# Nanobody edits against a Kutzneria toxin deaminase

The target was the nucleic acid/nucleotide deaminase of a polymorphic toxin system from Kutzneria.

Target sequence: MSTSEPSRPPWARDAVWAAEVGKEIDPATTDPRTHVTTGIVFDDDGFRFDELVISGEHSEWFVKADAYLREHLTSPAVRKPRLTAVPVASHVEVQLAMLMREFNIKHLTVVINHDSICSGFLSCPRAVAAILPRGSALTVWTRGAGLPSVLEGRRR

Starting nanobody, numbered sequentially along the chain: EVQLVESGGGLVQPGGSLRLSCTTSTSVSSIIVMGWYRQAPGKQRELVASIFKRGKTVYADSMKGRFTISRDNARNTVFLEMNNLTTEDTAVYYCNAYLQVGRYSSEFYWGQGTQVTVSS

In silico complex, binder last:
Amino acid sequence: MSTSEPSRPPWARDAVWAAEVGKEIDPATTDPRTHVTTGIVFDDDGFRFDELVISGEHSEWFVKADAYLREHLTSPAVRKPRLTAVPVASHVEVQLAMLMREFNIKHLTVVINHDSICSGFLSCPRAVAAILPRGSALTVWTRGAGLPSVLEGRRR
Amino acid sequence: EVQLVESGGGLVQPGGSLRLSCTTSTSVSSIIVMGWYRQAPGKQRELVASIFKRGKTVYADSMKGRFTISRDNARNTVFLEMNNLTTEDTAVYYCNAYLQVGRYSSEFYWGQGTQVTVSS
């Protein structure tokens, strides 16, 4: 996609568009000790943010997400882990959800350089659902995906 | 070290206008989003308006229509035009910047604040 062309509206974004956008992102390293996920973010008006979100524990969004999730996403049926941080808080999807919440943004689309969305008990979909209010959502294109994942907010 | 310098606060009568300025010591090319928060006595600091690197603006709902955020990239300066001011707008206004400080890290920086007082 040329820098002289406006970004596509959300309904026109498909796997071809996502693959082209993904070419602008440095490939994720294969070294699991230094692996970092990055992304390019778009709004519904075609506006492209610069690269805003990086995985890891070095951003203020990680700190905000960790604090929020510790306070609001617990299970009484599961023994509370002795963690210094909630692991999912370091993920691009979760940090971007905190940014959306801070600035009251209802929907964003992100293209990331990783081939999957995290799963498990404290998955990115569960964390994003806890952070974003109902009616808000984050659309995520992973590397090589034919379809996006839509992570919907469920916070009252 | 990034420094943010606010100016333009002061005393104004209800219905009046003010223009706040915030100048950064660094290139705006590093700044992901800049904006204004405010804190009235006894209240929590709240978002007023923000402008993202590529020009998208965001306003708190209560500020829409009265306040306008803008940016002069050549001067590394962000402005807040405040119109139809009321006593409820009395607060310390803080400039804020969120910028990438390394490939994998970002930080918020805050100015020292400028007082806006709306009073007869």

All structures and outcomes here were computed, and none was measured experimentally.

## F to Y at position 108

This edit made predicted binding weaker, and the starting design remained the current lead. In CDR3, F108 had packed against target helix residues E60 and W61. The variant had no reliable pose, so the added hydroxyl may have fitted poorly there.

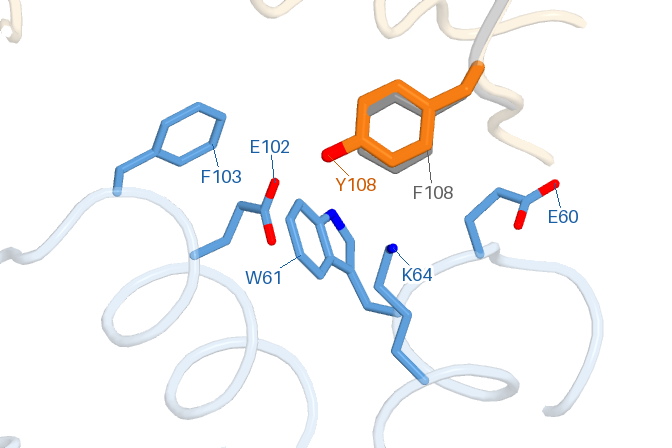
F to Y at 108, overlaid on the earlier pose near target E60 and W61, with the old side chain gray, the new orange and target residues blue. Each close-up shows one of several predicted models, with close polar atoms joined by dashes; only those that persist from model to model count as bonds in the text.

## Y to I at position 98, R to S at 103, S to D at 106

This CDR3 variant's affinity probably rose, and it became the current lead. I98 gave up tyrosine's hydrogen bond to target W61 but packed against both W61 and target F103. Binder position 103 lost its salt bridge to target D26.

Previously without a steady partner, position 106 now packed against and hydrogen-bonded to W61, and paired its backbone with that of target E60. Binder S105 also bonded to the backbone of target H58. No edit could be credited alone.

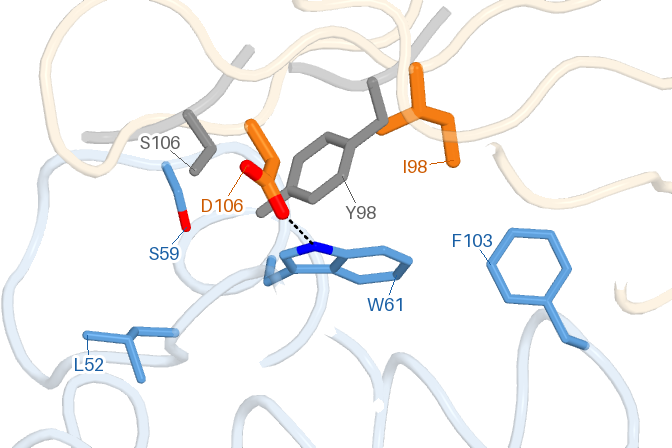
Y to I at 98 and S to D at 106, with target S59, W61 and F103.

## R to I at position 54

The sequence containing this edit was predicted to bind far more loosely and was dropped. In CDR2, R54 had packed against target F47, hydrogen-bonded to the target's R48 backbone and formed a salt bridge with target D50. Isoleucine cannot supply those polar links, which may explain why no dependable pose emerged.

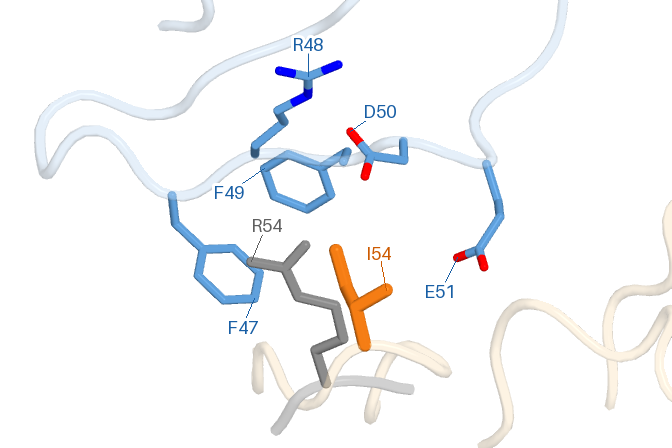
R to I at 54, with target F47, R48 and D50.

## V to Y at position 58, Y to K at 104

These edits made predicted binding stronger, and both entered the current lead. In CDR2, V58 had touched target F103, whereas the larger Y58 packed against target F49 and I105. In CDR3, position 104 traded packing on target I54 for a glancing contact with target H58.

Binder Y59 gained a backbone hydrogen bond to target N104, and binder D61 a salt bridge to target K106, while binder D106 stopped packing on target W61. The broader contact around Y58 plausibly helped, though the edits were not separated.

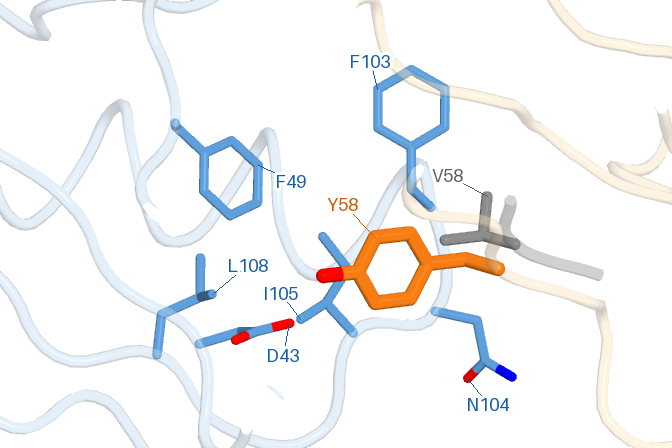
V to Y at 58, with target F49, F103 and I105.

## R to I at position 54, with Y58 and K104

This variant's affinity probably stayed level with the current lead, which was retained. I54 lost arginine's bonds to target R48 and D50 but packed against target F47 and F49, suitable partners for a hydrophobic side chain. The contacts gained around binder Y58 may have made those bonds less essential than before.

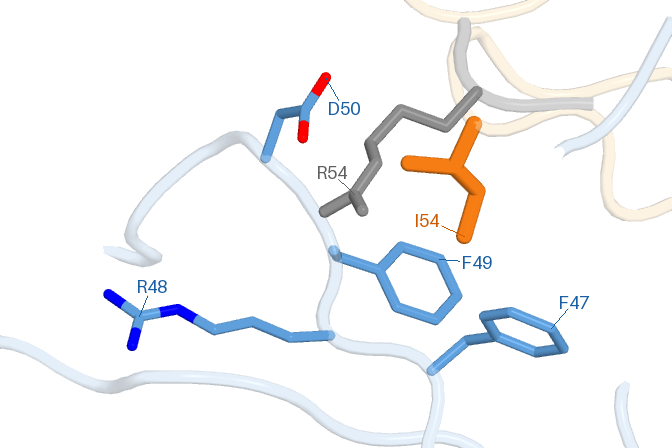
R to I at 54, with target F47, R48, F49 and D50.

## S to F at position 50

The sequence containing this CDR2 edit bound more loosely in the model and was set aside. Both serine and phenylalanine packed against target F103, so the contacts did not explain the loss. The ring may have crowded a spot suited to a small residue.

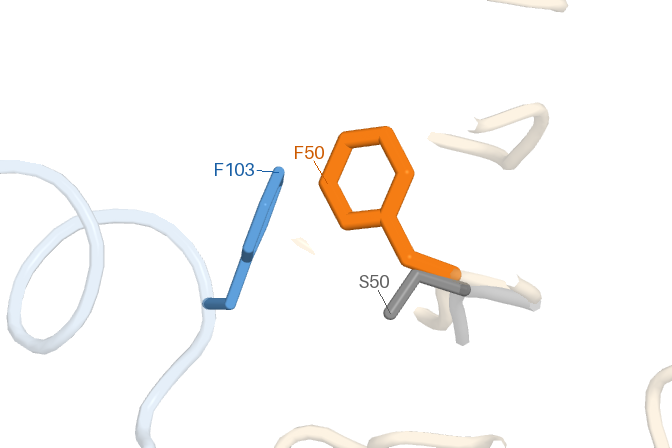
S to F at 50, beside target F103.

## Y to L at position 58

This edit made predicted binding much weaker, left no credible pose and was discarded. Leucine perhaps could not reproduce the ring's packing against target F49 and I105. Size alone was an incomplete explanation, since earlier designs had bound in the model with valine here.

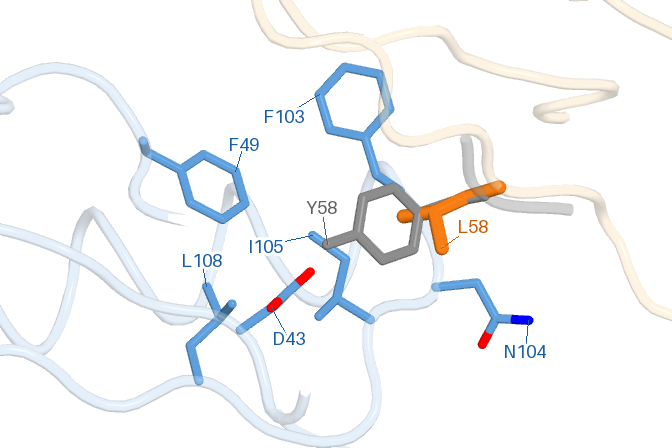
Y to L at 58, with target F49, F103 and I105.

## F to K at position 52, R to G at 54

This CDR2 variant's affinity probably sank far below the current lead, and it was dropped without a settled pose. Binder F52 had packed against target F49 and F103, an aromatic patch likely unsuited to charged lysine. Glycine also removed the side chain that reached target F47, R48 and D50. Either change could have been responsible.

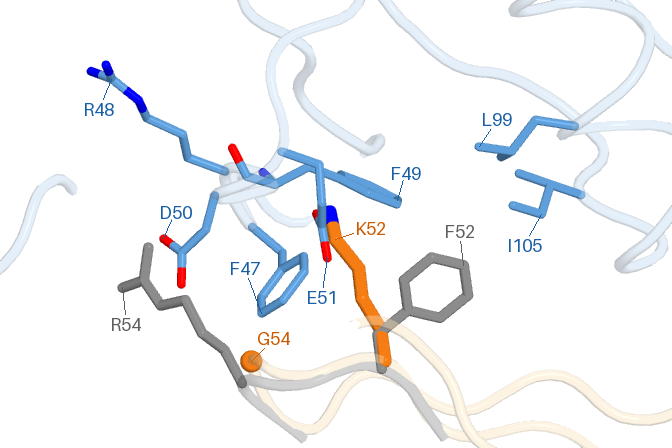
F to K at 52 and R to G at 54, overlaid on the earlier pose near target F47, F49 and D50.

## K to R at position 56, Y to G at 59, G to A at 102

This sequence was predicted to bind about as tightly as the current lead and was not adopted. In CDR2, R56 preserved lysine's salt bridges to target D43 and D45 and its packing on target F47. G59 kept the hydrogen bond to target N104, which used only the binder's backbone.

In CDR3, A102 lost glycine's faint contacts with target L52 and I54, while binder Y58 added packing on target F103. The main interactions survived, consistent with the level result.

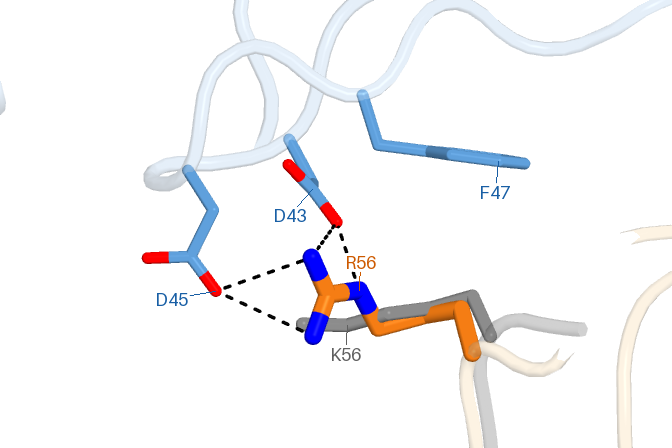
K to R at 56, with target D43, D45 and F47.

## I to H at position 32, R to I at 54, K to N at 56

These edits made predicted binding far weaker, gave no trustworthy pose and were abandoned. In CDR1, I32 had packed against target E51, while binder R54 and K56 had paired with target D50, D43 and D45. I54 alone had been tolerated in this background, so the other edits or the combination likely mattered, perhaps by removing both positive charges from an acidic loop.

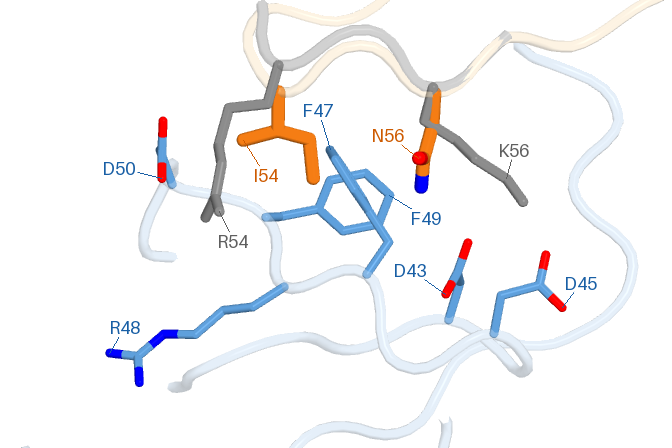
R to I at 54 and K to N at 56, overlaid on the earlier pose near target D43, D45 and D50.

## S to N at position 105

This variant's affinity probably matched the current lead, so serine stayed. At this CDR3 position serine had only grazed target H58, and asparagine grazed target H58 and S59. Such light contacts apparently contributed little.

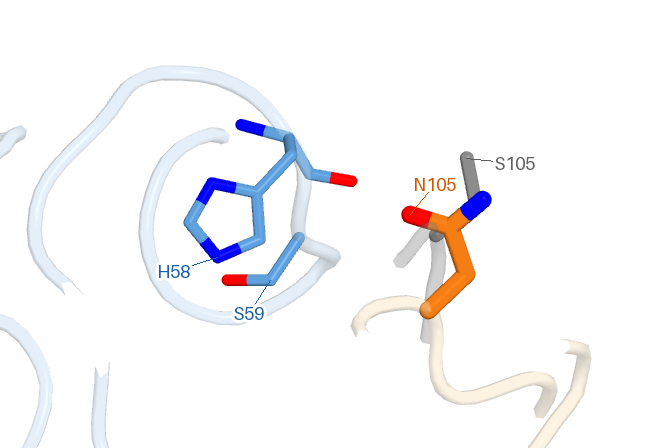
S to N at 105, with target H58 and S59.

## F to V at position 52, Y to K at 58, F to I at 108

This sequence was expected to bind far more loosely, had no reliable pose and was dropped. It removed binder rings that had packed against the target: F52 on F49 and F103, Y58 on F49 and I105, and F108 on E60, W61 and K64. Lost packing across both CDR2 and CDR3 was a likely cause, but individual shares were unresolved.

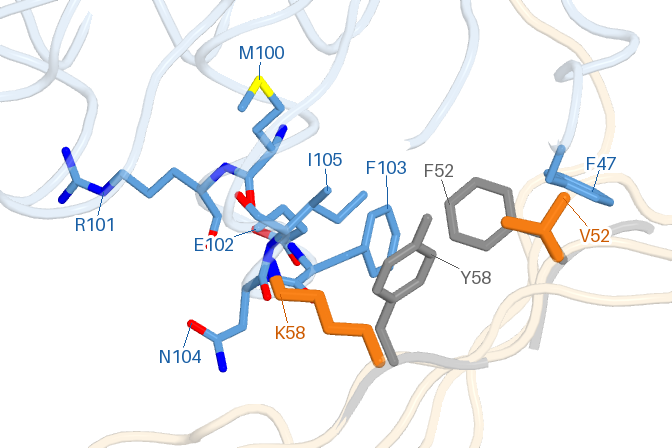
F to V at 52 and Y to K at 58, overlaid on the earlier pose near target F47, F103 and I105.

## G to S at position 102

This edit made predicted binding stronger, and the variant became the current lead. S102 only brushed target V53, much as glycine had brushed target L52 and I54.

The larger changes lay elsewhere. Binder K53 gained a salt bridge to target E51, and binder Q100 bonded to that residue's backbone. Binder D106 exchanged its hydrogen bond to target W61 for one to the target's E60 backbone. Serine, being less flexible than glycine, may have favored a better CDR3 shape.

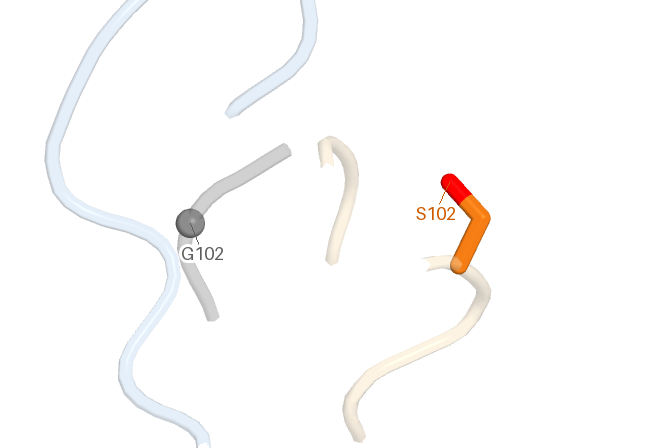
G to S at 102, with the old binder overlaid on the new pose and no target residue near enough to draw.

## Y to L at position 58, with S102

This variant's affinity probably fell far below the current lead, and tyrosine was kept. No dependable pose was found. Besides packing on target F49 and I105, Y58 by now hydrogen-bonded to target D43, a bond leucine's side chain cannot make.

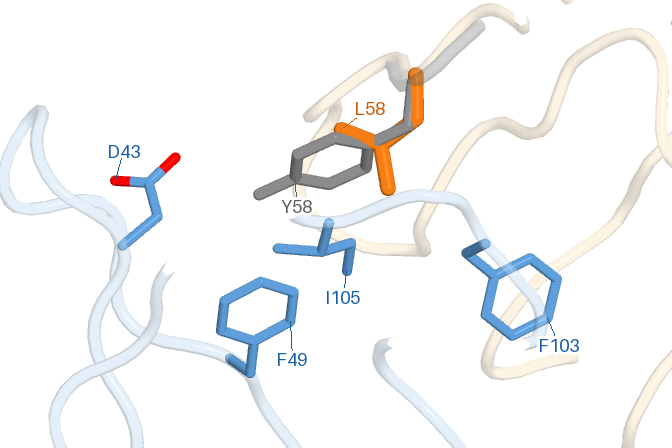
Y to L at 58, overlaid on the earlier pose near target D43, F49 and I105.

## Y to V at position 58, I to Y at 98, F to D at 108

This sequence was predicted to bind much more loosely and was discarded without a convincing pose. The reversions removed Y58, which contacted target D43, F49 and I105, and I98, which packed on target W61 and F103. D108 replaced a ring with a negative charge that target E60 might repel. The effects could not be separated.

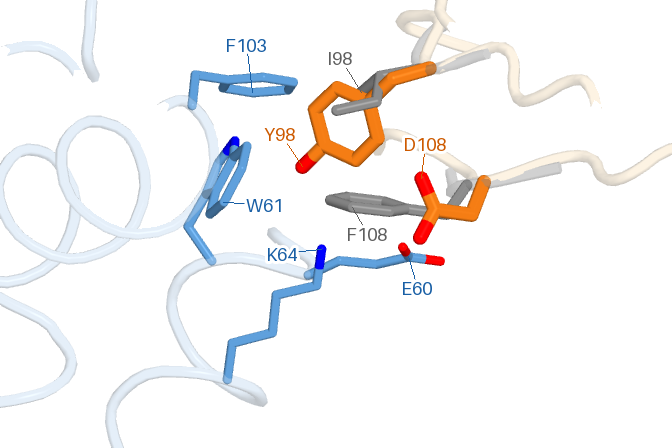
I to Y at 98 and F to D at 108, with target E60, W61 and F103.

## R to E at position 54, S to T at 105

These edits made predicted binding weaker and were not kept. E54 packed on target F49 and bonded to the target's D50 backbone, but lost arginine's salt bridge and its contacts with target F47 and R48. Negative charge plausibly suited this acidic loop poorly. T105 only skimmed target H58, where serine had packed.

Binder F52 and K56 gained packing, but binder Q100 and D106 lost it on target V53, and Q100 lost its bond to the target's E51 backbone.

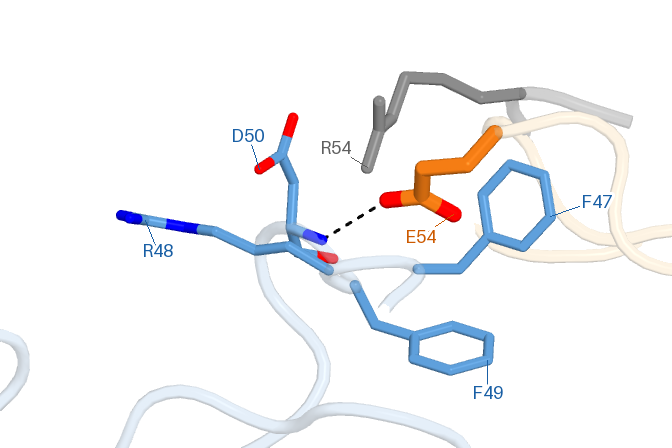
R to E at 54, with target F47, F49 and D50.

## The resulting design

The best design carried Y58, I98, S102, S103, K104 and D106. It had a confident modelled interface and was predicted to bind far more strongly than the start.

Final sequence: EVQLVESGGGLVQPGGSLRLSCTTSTSVSSIIVMGWYRQAPGKQRELVASIFKRGKTYYADSMKGRFTISRDNARNTVFLEMNNLTTEDTAVYYCNAILQVSSKSDEFYWGQGTQVTVSS

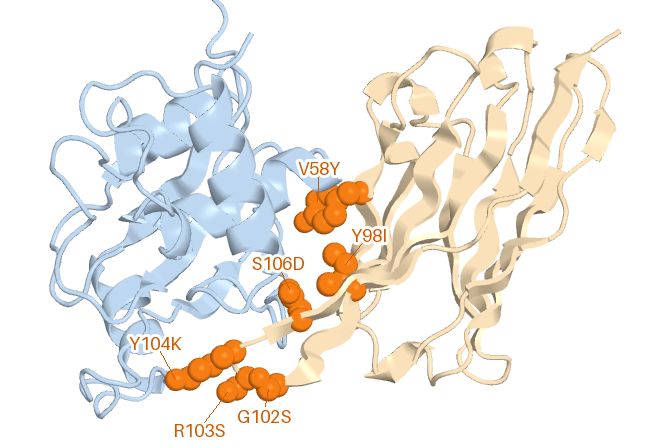
The final complex, with the target pale blue, the binder pale orange and changed side chains as orange spheres.

## What the target wants

The predictions favored hydrophobic cover for target F49, W61, F103 and I105, supplied by binder F52, Y58, I98 and F108, with V33, L47 and a small S50 also against target F103. Facing the acidic loop of target D43, D45, D50 and E51, they favored positive residues at binder positions 53, 54 and 56, although isoleucine at 54 was tolerated in one background.

Polar links from binder Y37, Y59, D61, Q100 and D106 completed the interface, and serine was preferred to glycine at binder position 102. The predictions disfavored bulk at binder position 50, leucine at 58, tyrosine at 108, and combinations that stripped the aromatic rings or the positive charges from CDR2.